Substitutions in a nanobody against a polymerase beta nucleotidyltransferase domain-containing protein

The target was a polymerase beta nucleotidyltransferase domain-containing protein.

Target sequence: MTKTKIQQIKRKVVPVLRKHGVKRASIFGSYVRGEEDQKSDIDLLVDLKDNMSLLDFIGLKQEVEEVLGKKVDLVEYQTVKPLLRKEILSDNVQIL

Starting nanobody, numbered sequentially along the chain: EVQLVESGGGLVQAGGSLRLSCVASGITSGLNNMAWYRQPPGNERDWVATIWYDDIVYADSVKGRFTVSRDNAKNTLYLQMNSLEPEDTATYYCWDASNIIWGQGTLVTVSS

Computed backbone of the complex, before any changes:
């Protein structure tokens, strides 16, 4: 796990998340495990306790991808099945 | 600088209980994303439980026997371990996923 790479991602992503009212977020997946390569998607977990429209969610995903220059798997915490939720939370880094 | 210090480990007979503590120093944002891991002798580190803001999740192998709690006034994360089994023998580590830092570990040995 690379603190520097995660801090670079955090610097770019957090302003976008705050702009969209997101207050709870983590990175998970290959970037946290240090198993990423140049083609790896960035996995982001966000908690959208306030109702966010599907259109707003798609907009958030697009804007995050734009600032990172990489594909992002944007996962909403409240809609994730409990088994996947445990898997994600067993290996994550908080960014918000 | 954040530092994590685990304590409370020791030798206990099967069926017994222990409470582990993880004291965080230098914390500026509270204990919002913390986890317990364990490393059995000769094996890789395994996830035990995570506290993520107000939600707590457990590995299936410890669910119902282990309870995570925190005391933000003392900057301390706890792991209450009940009904201990020999398979729970491991060095237990505290992890702060906000600051990307491990504690140094506390050894728990569960004898038959």
């Amino acid at each position: 796990m690379t603190k520097t790479k995660i801090q670079q991602i955090k610097r770019k992503v957090v302003p976008v998340l705050r702009k969209h009212g997101v207050k709870r977020a983590s990175i998970f997946g290959s970037y946290v495990r240090g198993e990423e390569d140049q083609k790896s998607d960035i996995d982001l977990l966000v908690d959208l306790k306030d109702n966010m429209s599907l259109l707003d969610f798609i907009g958030l995903k697009q804007e995050v991808e734009e600032v990172l220059g990489k594909k992002v798997d944007l996962v909403e915490y409240q809609t994730v099945k409990p088994l996947l939720r445990k898997e994600i939370l067993s290996d994550n880094v908080q960014i918000l | 600088e954040v530092q994590l210090v685990e304590s409370g480990g020791g030798l206990v007979q099967a069926g017994g209980s222990l409470r582990l503590s993880c004291v965080a120093s230098g914390i500026t944002s509270g204990l919002n994303n913390m986890a317990w891991y364990r490393q059995p002798p000769g094996n890789e580190r395994d996830w035990v439980a995570t506290i993520w803001y107000d939600d707590i999740v457990y590995a299936d192998s410890v669910k119902g026997r282990f309870t995570v709690s925190r005391d933000n006034a003392k900057n301390t994360l706890y792991l209450q371990m009940n009904s201990l089994e020999p398979e729970d023998t491991a060095t237990y580590y505290c992890w702060d996923a906000s600051n990307i830092i491990w504690g140094q570990g506390t050894l728990v040995t569960v004898s038959s």

All structures and effects on binding described here came from computer prediction, not laboratory measurement.

The first trial made p.Asp55Glu/p.Ser98Val in the binder, and the variant ranked higher than the starting design for predicted binding. In CDR2, the longer Glu55 kept the hydrogen bond to target Tyr77 but no longer packed against it. In CDR3, Val98 rested on target Gln94 without serine's hydrogen bond, while binder Asn33 and Tyr53 gained bonds to that glutamine, perhaps compensating. Both substitutions were carried forward.

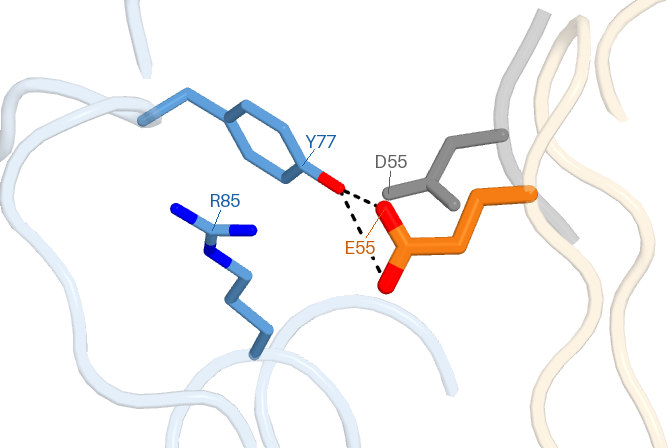
The p.Asp55Glu site near target Tyr77 and Arg85, with the old side chain gray, the new one orange and target residues blue. The close-ups each come from a single predicted structure, whose polar contacts are dashed; the text follows the consensus of the predictions, so the two can differ.

Relative to the best design so far, p.Tyr53Arg/p.Ala97Trp seemed to strongly disfavor the modelled complex. No reliable binding arrangement emerged. Binder Tyr53 had lain against target Arg24, where another arginine might be repelled. Binder Ala97 had made a backbone-to-backbone hydrogen bond with Gln94 in a target strand, a close approach that a bulky indole could obstruct.

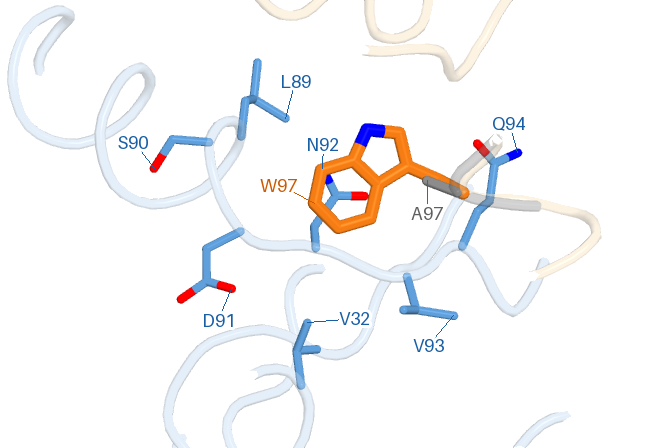
The p.Ala97Trp site, overlaid on the earlier pose, near target Asn92, Val93 and Gln94.

The pair p.Ala97Met/p.Ile100Gln likely made the nanobody a much looser binder in the prediction, which left its position on the target uncertain. Binder Ile100 had packed against target Lys3, Ile6 and Val93, a largely hydrophobic contact less suited to a polar amide. Methionine also added bulk where the backbones met.

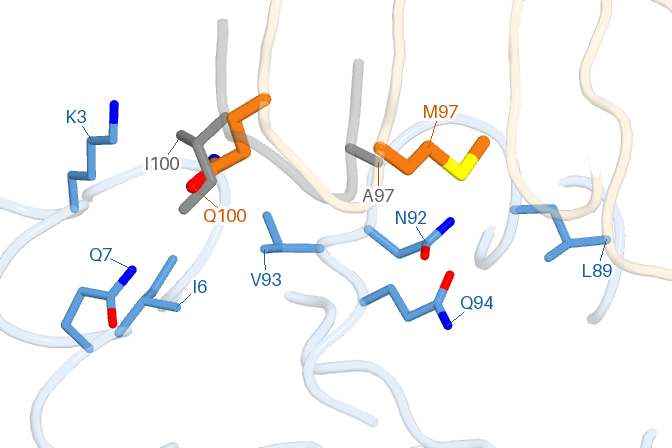
The p.Ala97Met/p.Ile100Gln sites near target Lys3, Ile6, Val93 and Gln94.

By the model's reckoning, the p.Asn33His/p.Thr50Val/p.Trp52Leu variant was a far weaker binder than the best design so far. It could not be placed with confidence. In CDR1, Asn33 had hydrogen-bonded to target Asn92 and Gln94. In CDR2, Thr50 had bonded to the backbone of target Leu89, which valine's side chain cannot do, and Trp52 had covered target Arg24, Tyr77 and Leu89. Any of these changes could have been responsible.

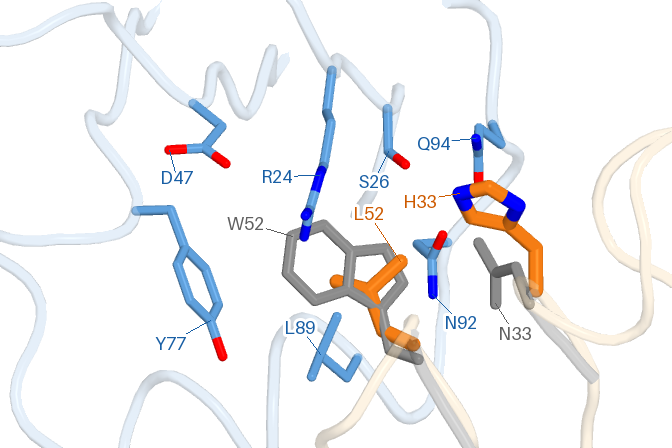
The p.Asn33His/p.Trp52Leu sites, overlaid on the earlier pose, near target Tyr77, Leu89, Asn92 and Gln94.

The predicted outcome of p.Asn32Glu/p.Glu55Tyr for engagement of the target was an improvement. Binder position 32 in CDR1, previously without a lasting contact, now hydrogen-bonded to target Gln94, although binder Asn33 and Tyr53 lost their bonds to it. Tyr55 gave up the bond to target Tyr77 but packed on Tyr77 and Asp47 and bonded to Asp47 and Gln78, plausibly because it offered both a ring and a hydroxyl. This variant became the best design so far.

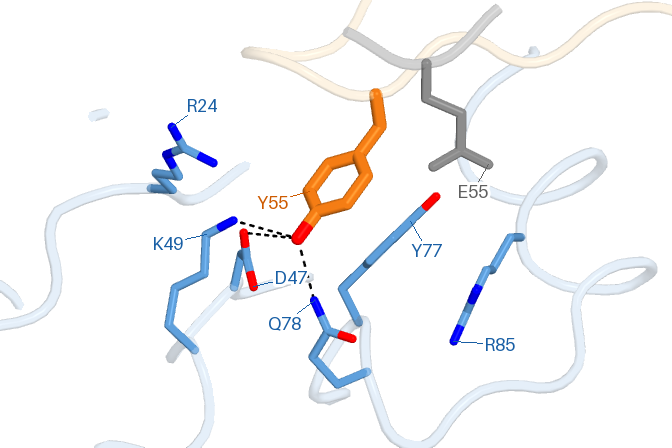
The p.Glu55Tyr site near target Asp47, Tyr77 and Gln78.

Following p.Thr50Val/p.Ala97Leu, the complex was predicted to be much less stable, and its geometry was unresolved. Valine matches threonine in shape but lacks the hydroxyl that bonded to the backbone of target Leu89. Leucine may also have crowded the backbone pairing with target Gln94.

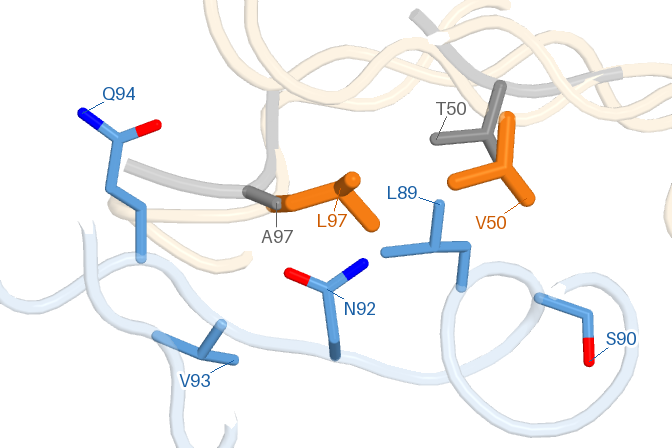
The p.Thr50Val/p.Ala97Leu sites, overlaid on the earlier pose, near target Leu89, Val93 and Gln94.

Benchmarked against the best design so far, the p.Asn33Asp/p.Val57Trp/p.Val98Ile variant ranked far lower for predicted binding. The model found no dependable fit. Aspartate lacks the donor group that binder Asn33 could offer target Asn92. Binder Val57 had sat against Lys86 and Leu89 on a target helix, possibly too snugly for tryptophan, while isoleucine modestly enlarged the side chain resting on target Gln94.

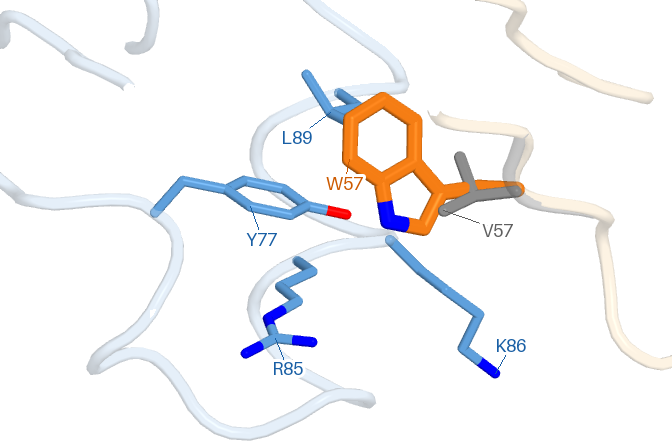
The p.Val57Trp site, overlaid on the earlier pose, near target Lys86 and Leu89.

Relative to the best design so far, p.Asp54Arg/p.Tyr58Phe/p.Ala97Thr appeared to greatly disfavor complex formation in the model. The charge reversal in CDR2 traded salt bridges with target Arg24 and Lys49 for one with Asp47, and put like charges together at Lys49. Binder Phe58, like the tyrosine, only grazed target Lys86. Binder Thr97 lost the backbone bond to target Gln94, suggesting that this pairing tolerated little extra bulk.

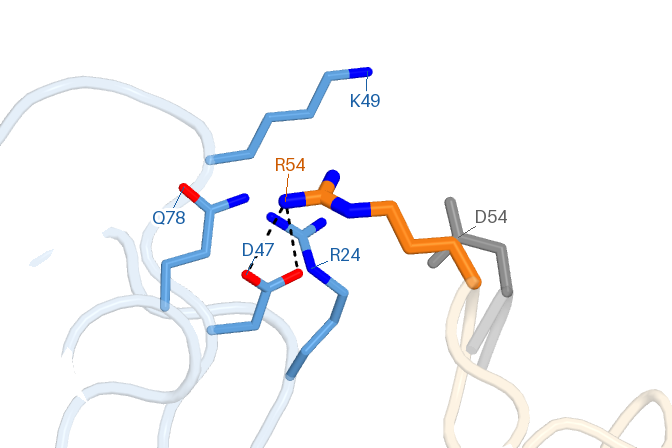
The p.Asp54Arg site near target Arg24, Asp47 and Lys49.

The pair p.Tyr53Trp/p.Tyr55Asn likely made the nanobody a looser binder, according to the prediction. Binder Trp53 still packed on target Arg24 and Gln94 but lost tyrosine's hydrogen bonds to the backbone of target Ala25 and Leu96. The shorter Asn55 touched target Tyr77 without bonding to Asp47 or Gln78. Packing alone apparently did not replace these polar contacts.

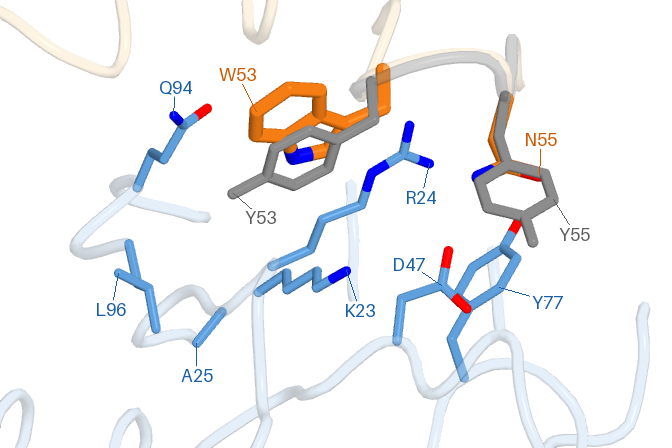
The p.Tyr53Trp/p.Tyr55Asn sites near target Arg24, Ala25, Asp47, Tyr77 and Leu96.

By the model's reckoning, the p.Glu32His/p.Thr50Asn/p.Asn99Tyr variant bound far more weakly than the best design so far. Binder His32 lost the hydrogen bond to target Gln94, and Tyr99 in CDR3 lost a backbone bond to target Lys3. Binder Asn50 preserved both the bond and the packing at target Leu89, so the visible losses lay at the other positions, though no substitution was tested alone.

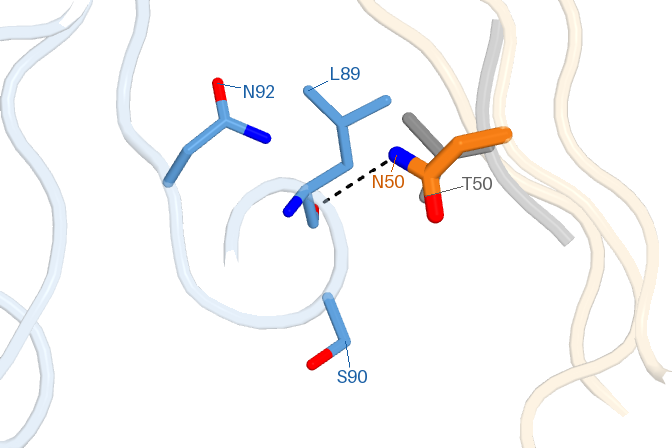
The p.Thr50Asn site near target Leu89, Ser90 and Asn92.

The computed outcome of p.Asn33Asp/p.Trp52Phe/p.Asn99Asp for target engagement was a large loss, with no trustworthy placement of the binder. Binder Trp52 had spanned target Ala25, Ser26, Leu45, Asp47, Tyr77 and Leu89, hydrogen-bonding to Ser26. Phenylalanine offered a smaller ring with no polar group. The aspartates added negative charge where the binder had met target Asn92 and Lys3, and the separate effects remained unknown.

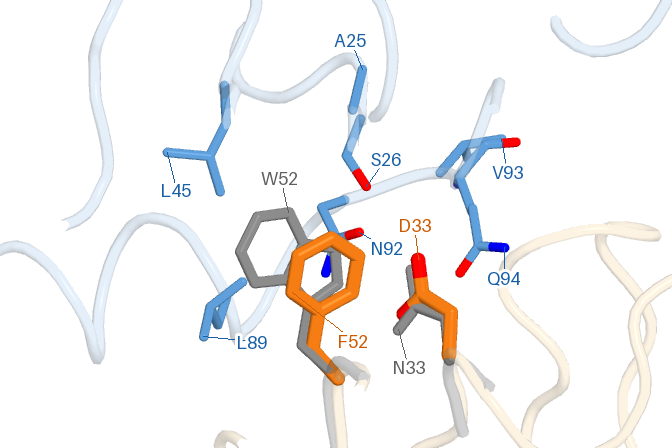
The p.Asn33Asp/p.Trp52Phe sites, overlaid on the earlier pose, near target Ser26, Leu45, Leu89 and Asn92.

Following p.Trp52Glu/p.Tyr58Asp/p.Ala97Asn, the modelled complex was far less stable and had no well-defined arrangement. Glutamate replaced the binder ring that had covered target Leu45, Tyr77 and Leu89, a probably costly place to bury charge. Binder Tyr58 had made little contact, while Asn97 again enlarged the residue paired with target Gln94.

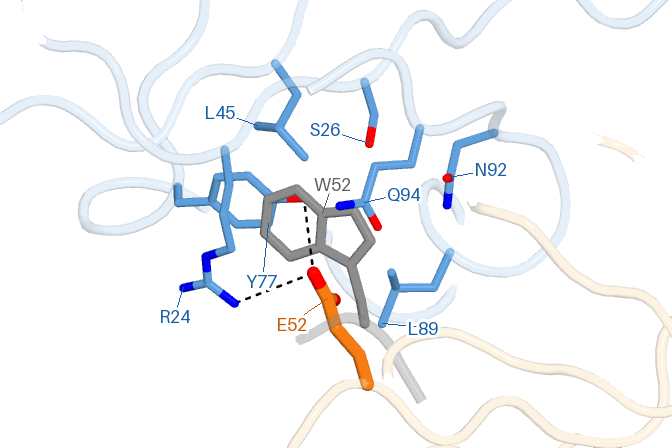
The p.Trp52Glu site near target Ser26, Leu45, Tyr77 and Leu89.

Benchmarked against the best design so far, the p.Asp54Glu/p.Tyr55Thr variant ranked lower for computed binding. Binder Glu54 kept the salt bridge to target Arg24 but not to Lys49. Binder Thr55 hydrogen-bonded to target Tyr77 but gave up the contacts with Asp47 and Gln78, and nearby binder Trp52 lost its hold on target Ser26. The smaller residue at 55 may have left too little contact here.

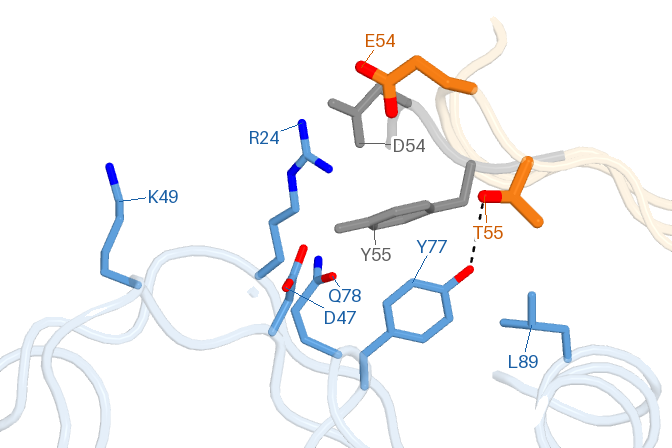
The p.Asp54Glu/p.Tyr55Thr sites near target Arg24, Asp47, Lys49, Tyr77 and Gln78.

Relative to the best design so far, p.Tyr53Trp/p.Ala97Ile was predicted to disfavor complex formation sharply. Binder Trp53 again lacked the bonds to the target backbone. Binder Ile97 packed on target Asn92 and Val93 but lost the backbone bond to Gln94. The drop exceeded that seen when Trp53 accompanied Asn55, which suggested, without proving, a heavy cost at position 97.

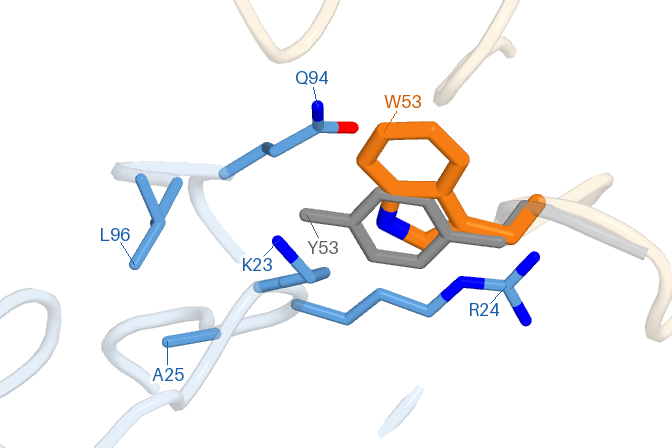
The p.Tyr53Trp site near target Arg24, Ala25, Gln94 and Leu96.

The pair p.Tyr53His/p.Tyr55Phe likely made the modelled nanobody a far looser binder. Binder His53 retained only its packing on target Arg24. Binder Phe55 still lay on target Tyr77 but, without a hydroxyl, could not hydrogen-bond to Asp47 or Gln78. Rings alone seemed insufficient at this polar patch.

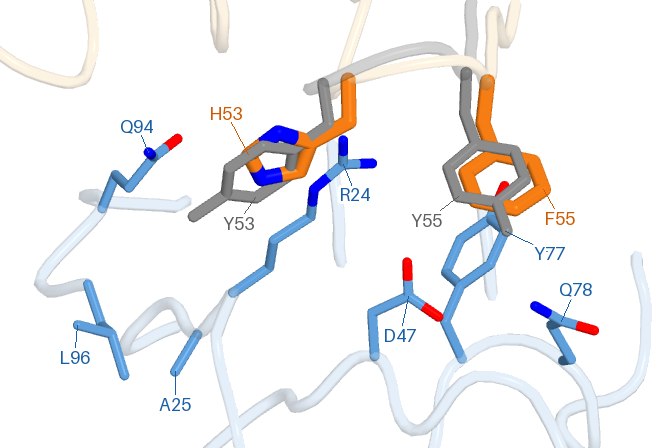
The p.Tyr53His/p.Tyr55Phe sites near target Arg24, Asp47, Tyr77 and Gln78.

By the model's reckoning, the p.Asp54Gln/p.Tyr55Gln variant was a much weaker binder than the best design so far. It also sat differently on the target, with binder Gln54 making no persistent contact and Gln55 just brushing target Leu54. Losing the salt bridges to target Arg24 and Lys49 together with the tyrosine's contacts may have unmoored CDR2.

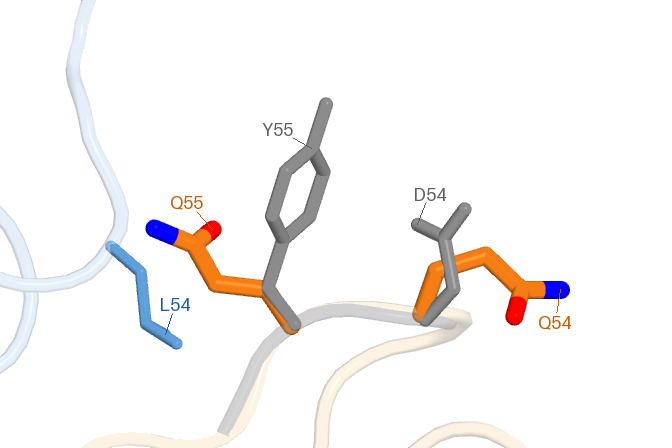
The p.Asp54Gln/p.Tyr55Gln sites with target Leu54, the old binder overlaid on the new pose.

The outcome of p.Ser29Asp/p.Trp52Tyr/p.Tyr55Glu for target engagement was a predicted improvement. Position 29 in CDR1 made no lasting contact before or after. Binder Tyr52 covered less than tryptophan but kept the packing on target Tyr77 and Leu89. Binder Glu55 left target Asp47 and Gln78, hydrogen-bonded to Tyr77 and formed a salt bridge with Arg85, which it had not done alongside Trp52. The smaller ring may have allowed this, although no variant isolated the effect. Binder Asn33 and Tyr53 also regained bonds to target Gln94 as Glu32 lost its own. All three substitutions were carried forward.

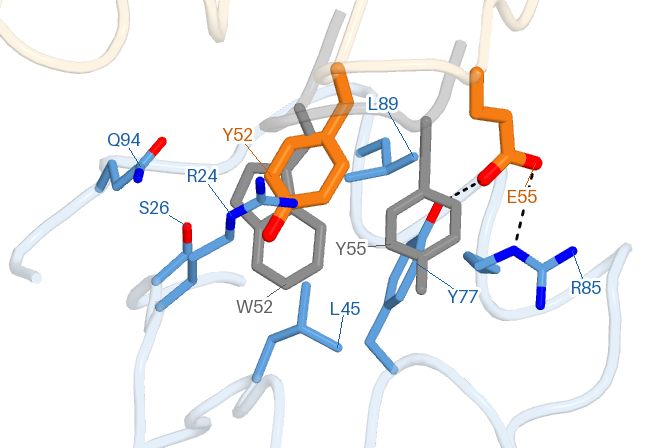
The p.Trp52Tyr/p.Tyr55Glu sites near target Tyr77, Arg85 and Leu89.

Following p.Tyr53Arg/p.Glu55Gln, the predicted complex was much less stable, and the binder's placement became unreliable. Glutamine lacked the charge for the salt bridge with target Arg85. Arginine replaced a ring that had packed on target Arg24 and bonded to Gln94, possibly adding repulsion.

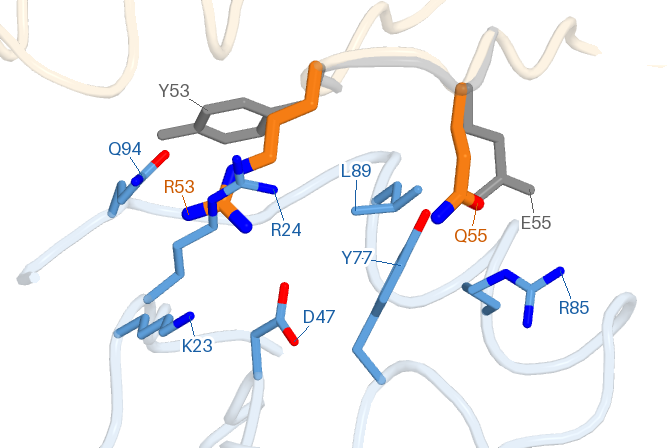
The p.Tyr53Arg/p.Glu55Gln sites, overlaid on the earlier pose, near target Arg24, Tyr77, Arg85 and Gln94.

The best design overall carried p.Ser29Asp/p.Asn32Glu/p.Trp52Tyr/p.Asp55Glu/p.Ser98Val. Its predicted binding ranked far above that of the starting nanobody, and its interface was modelled with confidence.

Final sequence: EVQLVESGGGLVQAGGSLRLSCVASGITDGLENMAWYRQPPGNERDWVATIYYDEIVYADSVKGRFTVSRDNAKNTLYLQMNSLEPEDTATYYCWDAVNIIWGQGTLVTVSS

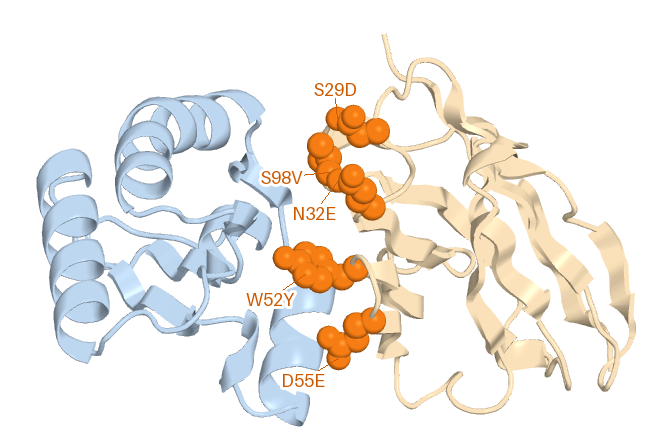
The whole final complex, with the target pale blue, the binder pale orange and side chains that differ from the start as orange spheres.

Along the target strand containing Gln94, the predictions favored a small Ala97 in the binder for backbone pairing, Asn33 for hydrogen bonds to target Asn92 and Gln94, and Tyr53 for packing on target Arg24 and bonding to Gln94. Hydrophobic binder residues Val98 and Ile100 rested on target Gln94 and on target Lys3 and Val93, respectively.

Around target Tyr77 and Leu89, they favored a binder ring with a polar group at 52, a hydrogen-bonding side chain at 50 and a compact valine at 57. Binder position 55 did best as glutamate reaching target Arg85 beside Tyr52, or as tyrosine reaching target Asp47 and Gln78 beside Trp52. Binder framework residues Tyr37, Trp47 and Asp60, never varied, held target Lys86 and Ser90.

Because substitutions always came in groups, these preferences remained inferences. The predictions argued against enlarging binder Ala97, replacing Tyr53 or Asn33, removing the negative charge at 54, and giving up the polar group at 50 or the polar ring at 52.